# Designing a minibinder against a 3D domain-containing protein

The target was a 3D domain-containing protein from Candidatus Epulonipiscium sp.

Target sequence: MVSSQITGEKLIQEAQNKIIERGTKSKNEIDGYTYAKALNVKATGYTPYDPGCNGITATGTQAKKGVIAVDPNVIPLGTKVYIPGYGKAVAEDVGGAIKGNKIDLCYTSKAEAYGWGVRNVTVYILND

Starting binder sequence: SLENMSREELIRAALPLAFLLYRKMAKQSGGQQQNQQQQQQQQDDREFKAWALKKLKGMSPEDLREVARELMRPLS

Predicted starting complex, target first:
């Protein structure tokens, strides 16, 4: 049972549809949150005060900690997620360099954004 | 002083500060380096430096001075 492959669990699931349905029950937990699936992404940091930013996300909300920029073809806008080391977040923003399995984490200061830097992390897509 | 530095001097000063903060924050989050992970960390460090340099090169001198001041606060 490996998060990046889920091959063993998937083989059981694909052979028995009941197994795939079990994957949707409430056993996927991380740090007290239940989740539907996990994605490995490269995450950088940004602030609303970076050049070219006006403080407003692509969905019209205020850019603040808890907002992430995503590729909407990978993580739809409005998706709620949990990212260890960052916290709960909502996909509210986009960026020209944010394509594929890449996200940008909004921070309130440049020191925080640079302290995060560039890291590979797991994004957990949260259940309701 | 930061006020008298050229844009290039500011970038040269800011990049090491950003890297030190990055490494300090990675250590605090439990990213312990040992055997095989040292090679991955070296690659991650190179990727960080490239990313940080690209961001700094897109900044005005005024923005660079502000970034340098912000980066010095957590390290002081």

All structures and binding outcomes described here came from computational prediction, and none was measured.

Round 1. D44Q+W51H altered the binder's third helix. D44 had no lasting contact with the target, while W51 lay against target residues T44, Y114, G117 and V118. Computed binding fell sharply, and the starting design was kept. The variant could not be placed reliably on the target. This design may have depended on the broad tryptophan ring, though the two substitutions were not separated.

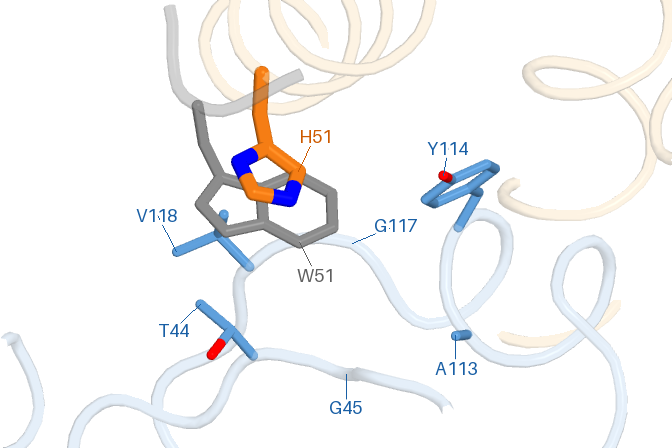
W51H beside target T44, Y114, G117 and V118, with the old side chain in gray, the new one in orange and target residues in blue. Each close-up shows one of several predicted models, with close polar atoms joined by dashes; the description keeps to bonds found in a majority of the models.

Round 2. Y22N+S29D changed the first helix, where Y22 only grazed the target stretch from Y114 to V118 and S29 hydrogen-bonded to target R119. The variant was a better predicted binder and became the best design so far. N22 formed hydrogen bonds to the backbone of target Y114 and G115, and D29 made a salt bridge with R119. Either could account for the gain, since a small amide suits exposed backbone and a carboxylate complements arginine.

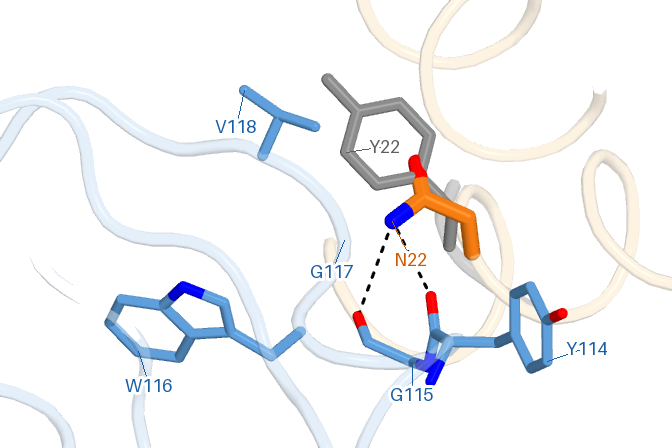
Y22N next to target residues Y114 through V118.

Round 3. M25L+W51M replaced a methionine resting on target G115 and the tryptophan covering target T44, Y114, G117 and V118. The pair was predicted to be strongly deleterious and was dropped. No dependable binding arrangement emerged. Both replacements were hydrophobic, which suggests that shape mattered at one or both sites as well as nonpolar character.

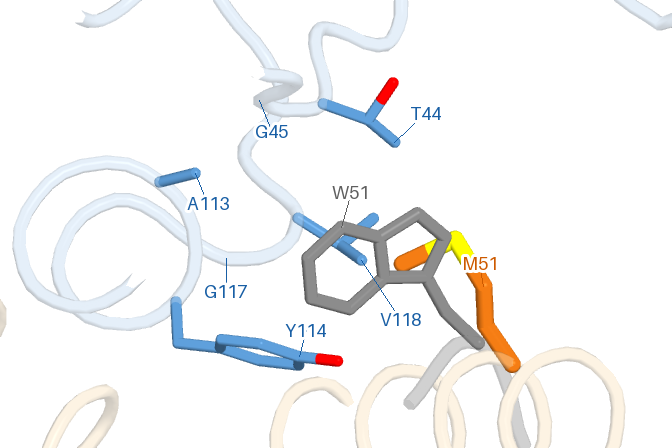
W51M, overlaid on the earlier complex, near target T44, Y114, G117 and V118.

Round 4. In N22F+E47Q, the outgoing N22 was bonded to the backbone of target Y114 and G115, and E47, in the third helix, formed a salt bridge with target K42. Computed binding went far down, so neither substitution was retained. The binder's position became uncertain. Phenylalanine cannot make the amide's hydrogen bonds and glutamine lacks glutamate's charge, so either loss was a plausible cause.

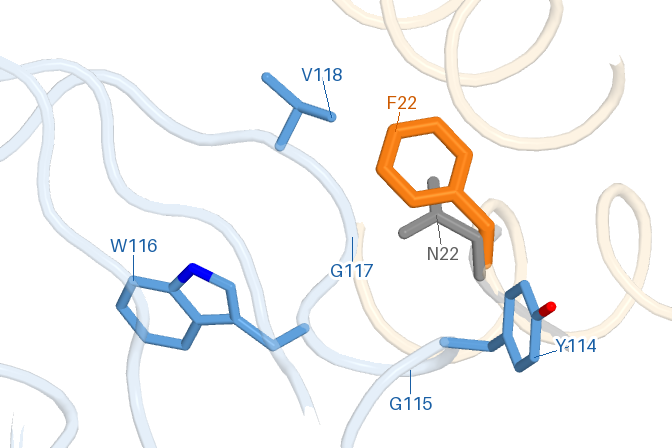
N22F, overlaid on the earlier complex, beside target Y114 through V118.

Round 5. E47Q+W51E+L71V involved the partner of target K42, the tryptophan over target T44 and V118, and a fourth-helix leucine touching target Y114. This was a much poorer predicted binder and was set aside. With no trustworthy complex to inspect, the cause could only be inferred: a salt bridge was removed, a charge was put against a largely nonpolar patch, and a hydrophobic side chain was shortened.

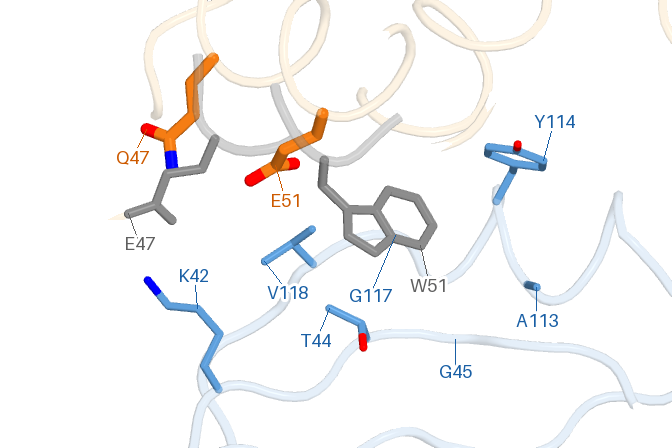
W51E and E47Q, overlaid on the earlier complex, with target K42, T44, Y114 and V118.

Round 6. L21E+L56A exchanged two leucines. L21, in the first helix, sat against target A111, and L56, in the third, brushed target Y114. Predicted binding dropped steeply, leaving the round 2 design in place. The variant found no well-defined position. A carboxylate is a poor partner for alanine's methyl group, and losing both leucines may also have loosened the binder's own core.

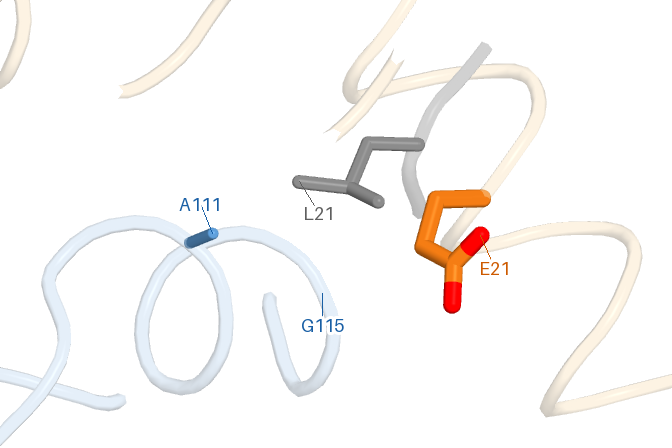
L21E near target A111 and G115.

Round 7. W51M+A52Y changed adjacent residues that both touched target Y114, with W51 also reaching target T44, G117 and V118. The effect was predicted to be severely deleterious, and the pair was discarded. The modelled complex was unreliable. Methionine offers less flat surface than tryptophan, and tyrosine may have been too bulky for the space beside Y114.

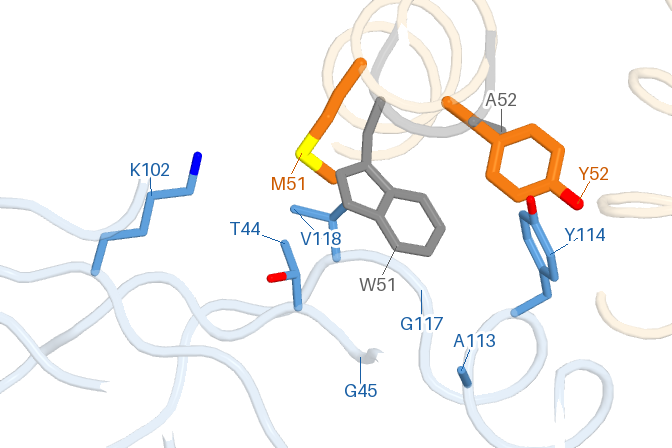
W51M and A52Y, overlaid on the earlier complex, among target T44, Y114, G117 and V118.

Round 8. E47S+E70D shortened two glutamates. E47 paired with target K42, while E70, in the fourth helix, leaned on target K110 and hydrogen-bonded to its backbone. The result was a far poorer predicted binder, which was not kept. No clear binding mode remained. Serine could not preserve the salt bridge, and aspartate, though still charged, may have lacked the necessary reach.

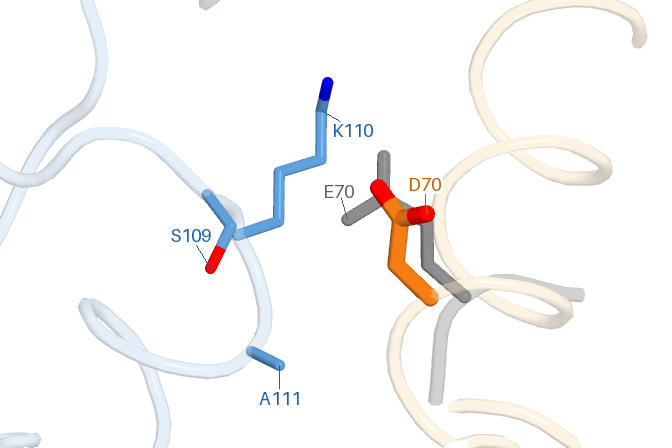
E70D beside target S109, K110 and A111.

Round 9. Q37S+D44Q+A52N+P74L spanned a loop and the last two helices. Q37 and D44 had no stable target contacts, A52 touched target Y114, and P74 skimmed target A111. Computed binding rose greatly, and all four substitutions were carried forward. Q44 lay along target R119 and bonded to the backbone of target N120. N52 kept the Y114 contact and added a hydrogen bond to its backbone, L74 settled against A111, and S37 remained unengaged. Elsewhere, binder M25 gained target Y107 and W116 and binder Q33 bonded to the N120 backbone, while A18, L21 and N22 each gave up a contact. The new backbone bonds probably helped, although no substitution could be credited alone.

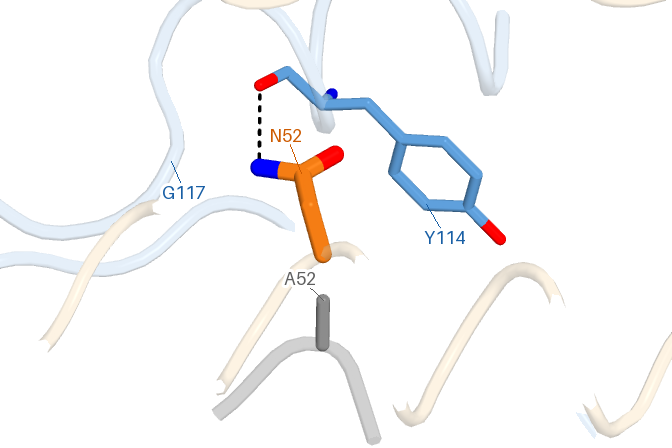
A52N with target Y114 and G117.

Round 10. A26L+Q33S replaced a first-helix alanine at the fringe of target R119 and a second-helix glutamine that contacted R119 and bonded to the backbone of target N120. The pair was predicted to be about neutral and was not adopted. L26 pressed against R119, S33 had no persistent contact, and binder M25 lost target Y107. Gains and losses may have cancelled, or these contacts may have contributed little.

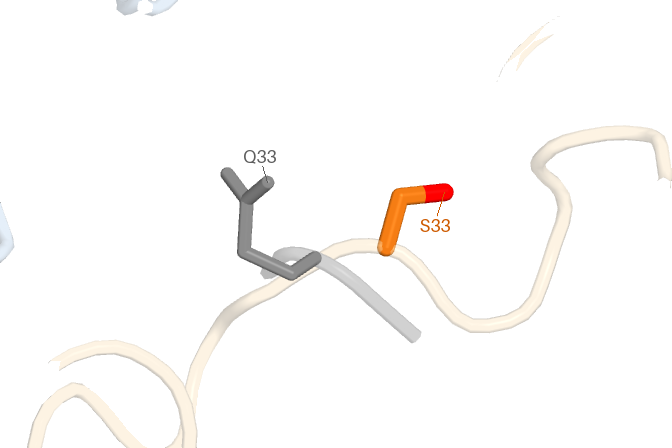
Q33S, with the old binder overlaid on the new complex and no target residue near enough to be drawn.

Round 11. L56F+E70I acted on a leucine now resting against target Y114 and a glutamate now touching target A111. Computed binding went down heavily, so the round 9 design stood. The variant could not be located on the target with any certainty. A rigid ring may have crowded Y114, or the branched isoleucine may have fitted poorly where a flexible polar chain had been.

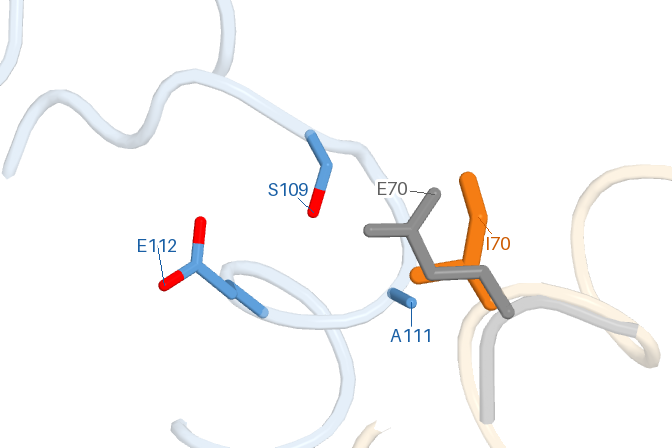
E70I, overlaid on the earlier complex, near target S109, A111 and E112.

Round 12. Q44L+F48M+L74E altered three contact residues. Q44 touched target R119 and bonded to the target N120 backbone, F48 in the third helix covered target G117, and L74 met target A111. The combination was predicted to be deleterious and was rejected. L44 touched target V118 and N120 without a hydrogen bond, M48 lay over G117 and V118, and E74 scarcely reached A111. The binder's first helix regained some contacts, while W51 lost target Y114 and G117. The missing bond at position 44 and the looser contact at 74 were plausible costs.

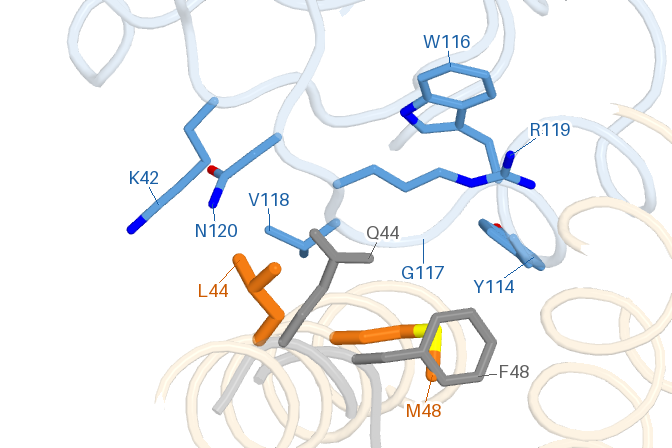
F48M and Q44L along target G117, V118, R119 and N120.

Round 13. Q44N+N52G trimmed two amide side chains, which bonded to the backbone of target N120 and Y114, respectively. The variant was a much poorer predicted binder and went no further. Neither N44 nor G52 held a target contact, and a new salt bridge from binder D63 to target K110 did not compensate. Asparagine was probably too short at 44, while glycine removed the side chain at 52 and may have destabilized the helix.

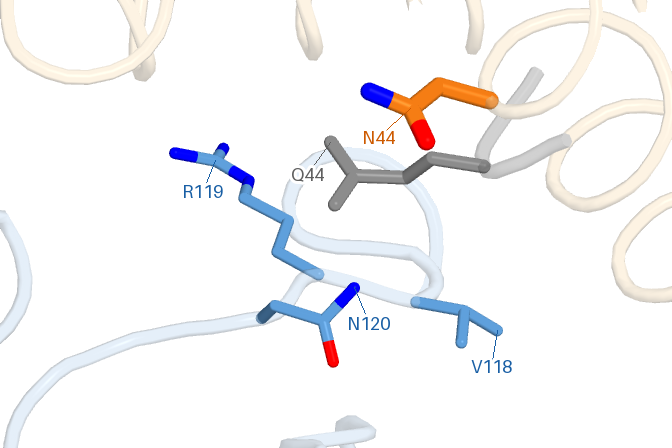
Q44N beside target V118, R119 and N120.

Round 14. L21A+E47L+K55A replaced the leucine against target G115, the glutamate paired with target K42, and a third-helix lysine lying along target Y114. Predicted binding declined drastically, and the round 9 design was again retained. No credible complex was obtained. Losing the salt bridge and cutting back two long side chains could each have contributed.

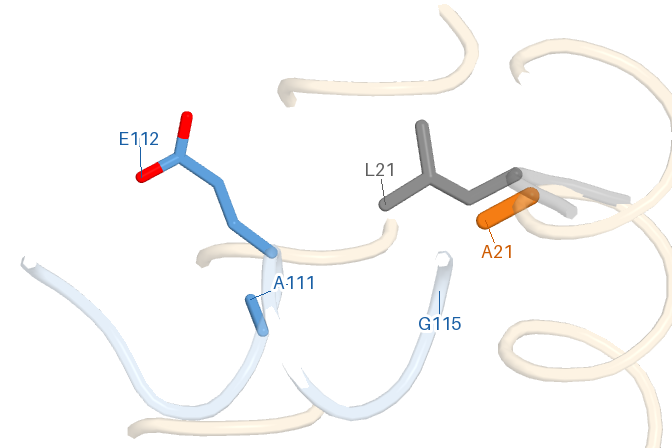
L21A, overlaid on the earlier complex, near target A111, E112 and G115.

Round 15. L20M+F48T exchanged a first-helix leucine with no regular target contact and the phenylalanine over target G117. The pair was predicted to be beneficial and gave a new best design so far. T48 kept the G117 contact and hydrogen-bonded to the backbone of target V118, while M20 stayed out of the interface. Binder N22 gained contact with target G115, and Q44 with V118, but M25 lost target Y107 and W51 lost target Y114 and G117. The threonine hydroxyl was the likelier source of the gain, although an indirect effect of M20 remained possible.

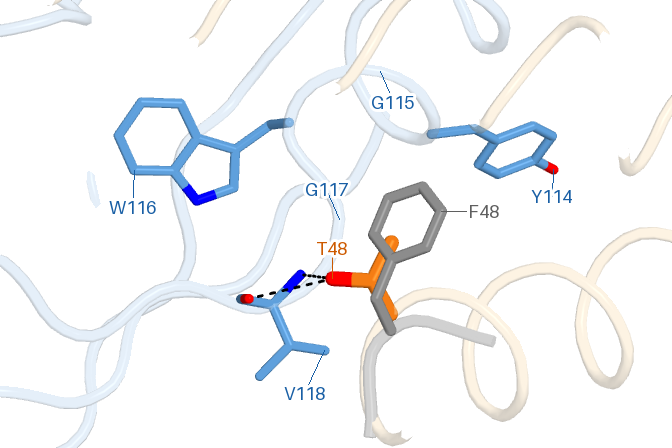
F48T against target Y114 through V118.

Round 16. W51H+M59E+L71I began from a tryptophan that now touched only target T44 and V118. M59, in a loop, lay against target K110 and Y114, and L71 met target A111. Computed binding went up, and all three substitutions were kept. H51 and I71 preserved their predecessors' contacts, as did E59, which added a salt bridge to K110 and a hydrogen bond to Y114. Binder K55 bonded to the target G45 backbone and paired with target D50, and binder Q32 reached target V121. The added polar pairings probably helped. Histidine had been part of a large predicted loss in round 1, but tryptophan's role had since narrowed, so a smaller ring may now have sufficed.

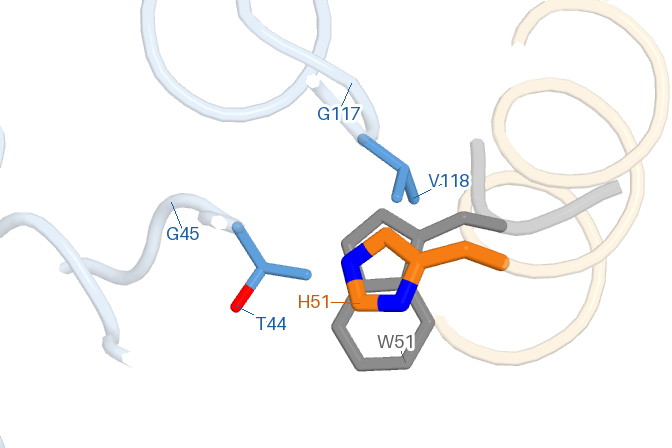
W51H with target T44, G45, G117 and V118.

Round 17. L56Y+G58E changed the end of the third helix. L56 rested on target Y114 and shared a backbone hydrogen bond with it, while G58 had no consistent target contact. This variant was a poorer predicted binder and was not taken up. Y56 still touched Y114 but without the bond, and E58 made only glancing contact with target P51. Binder K55 also lost its backbone bond to Y114, and binder Q32 left target V121. The larger ring may have displaced the helix end, though replacing glycine could also have done so.

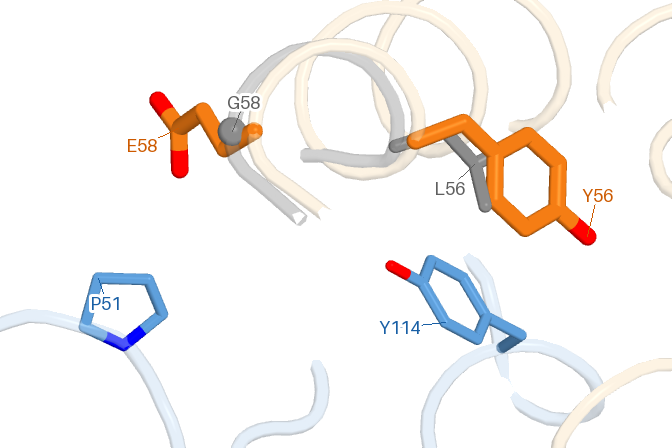
L56Y and G58E near target P51 and Y114.

The best design overall came from round 16. It carried L20M+Y22N+S29D+Q37S+D44Q+F48T+W51H+A52N+M59E+L71I+P74L and was a far better predicted binder than the start, with a confidently modelled interface.

Final binder sequence: SLENMSREELIRAALPLAFMLNRKMAKQDGGQQQNQSQQQQQQQDRETKAHNLKKLKGESPEDLREVAREIMRLLS

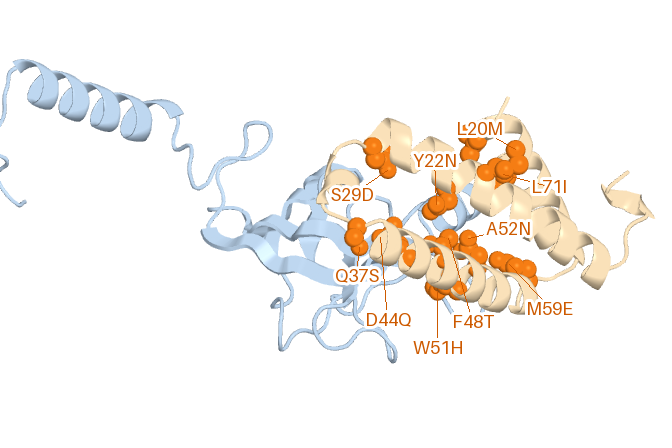
The final complex, with the target in pale blue, the binder in pale orange and side chains that differ from the start as orange spheres.

Against this target, the predictions favored polar side chains able to reach the exposed backbone from Y114 to N120. Binder N22 bonded to G115 and W116, N52 to Y114, T48 to V118, and Q44 to N120. Length appeared to matter, since asparagine at 44 did not keep glutamine's bond. Around this stretch, the predictions favored complementary charges: binder D29 with target R119, E47 with K42, E59 and D63 with K110, and K55 with D50.

The favored nonpolar contacts came from medium-sized side chains, with binder L21 and I71 against target A111, M25 over G115 and W116, and L56 and V67 against Y114. Position 51 appeared to need a ring over target T44 and V118, and histidine served only in the remodelled interface.

The predictions argued against removing the charge at binder position 47, replacing L21, L56 or E70, and putting aromatic rings or glycine in place of the residues favored at 22 and 52, specifically phenylalanine at 22 and tyrosine or glycine at 52. Because every round combined substitutions, these preferences remain inferences about individual positions.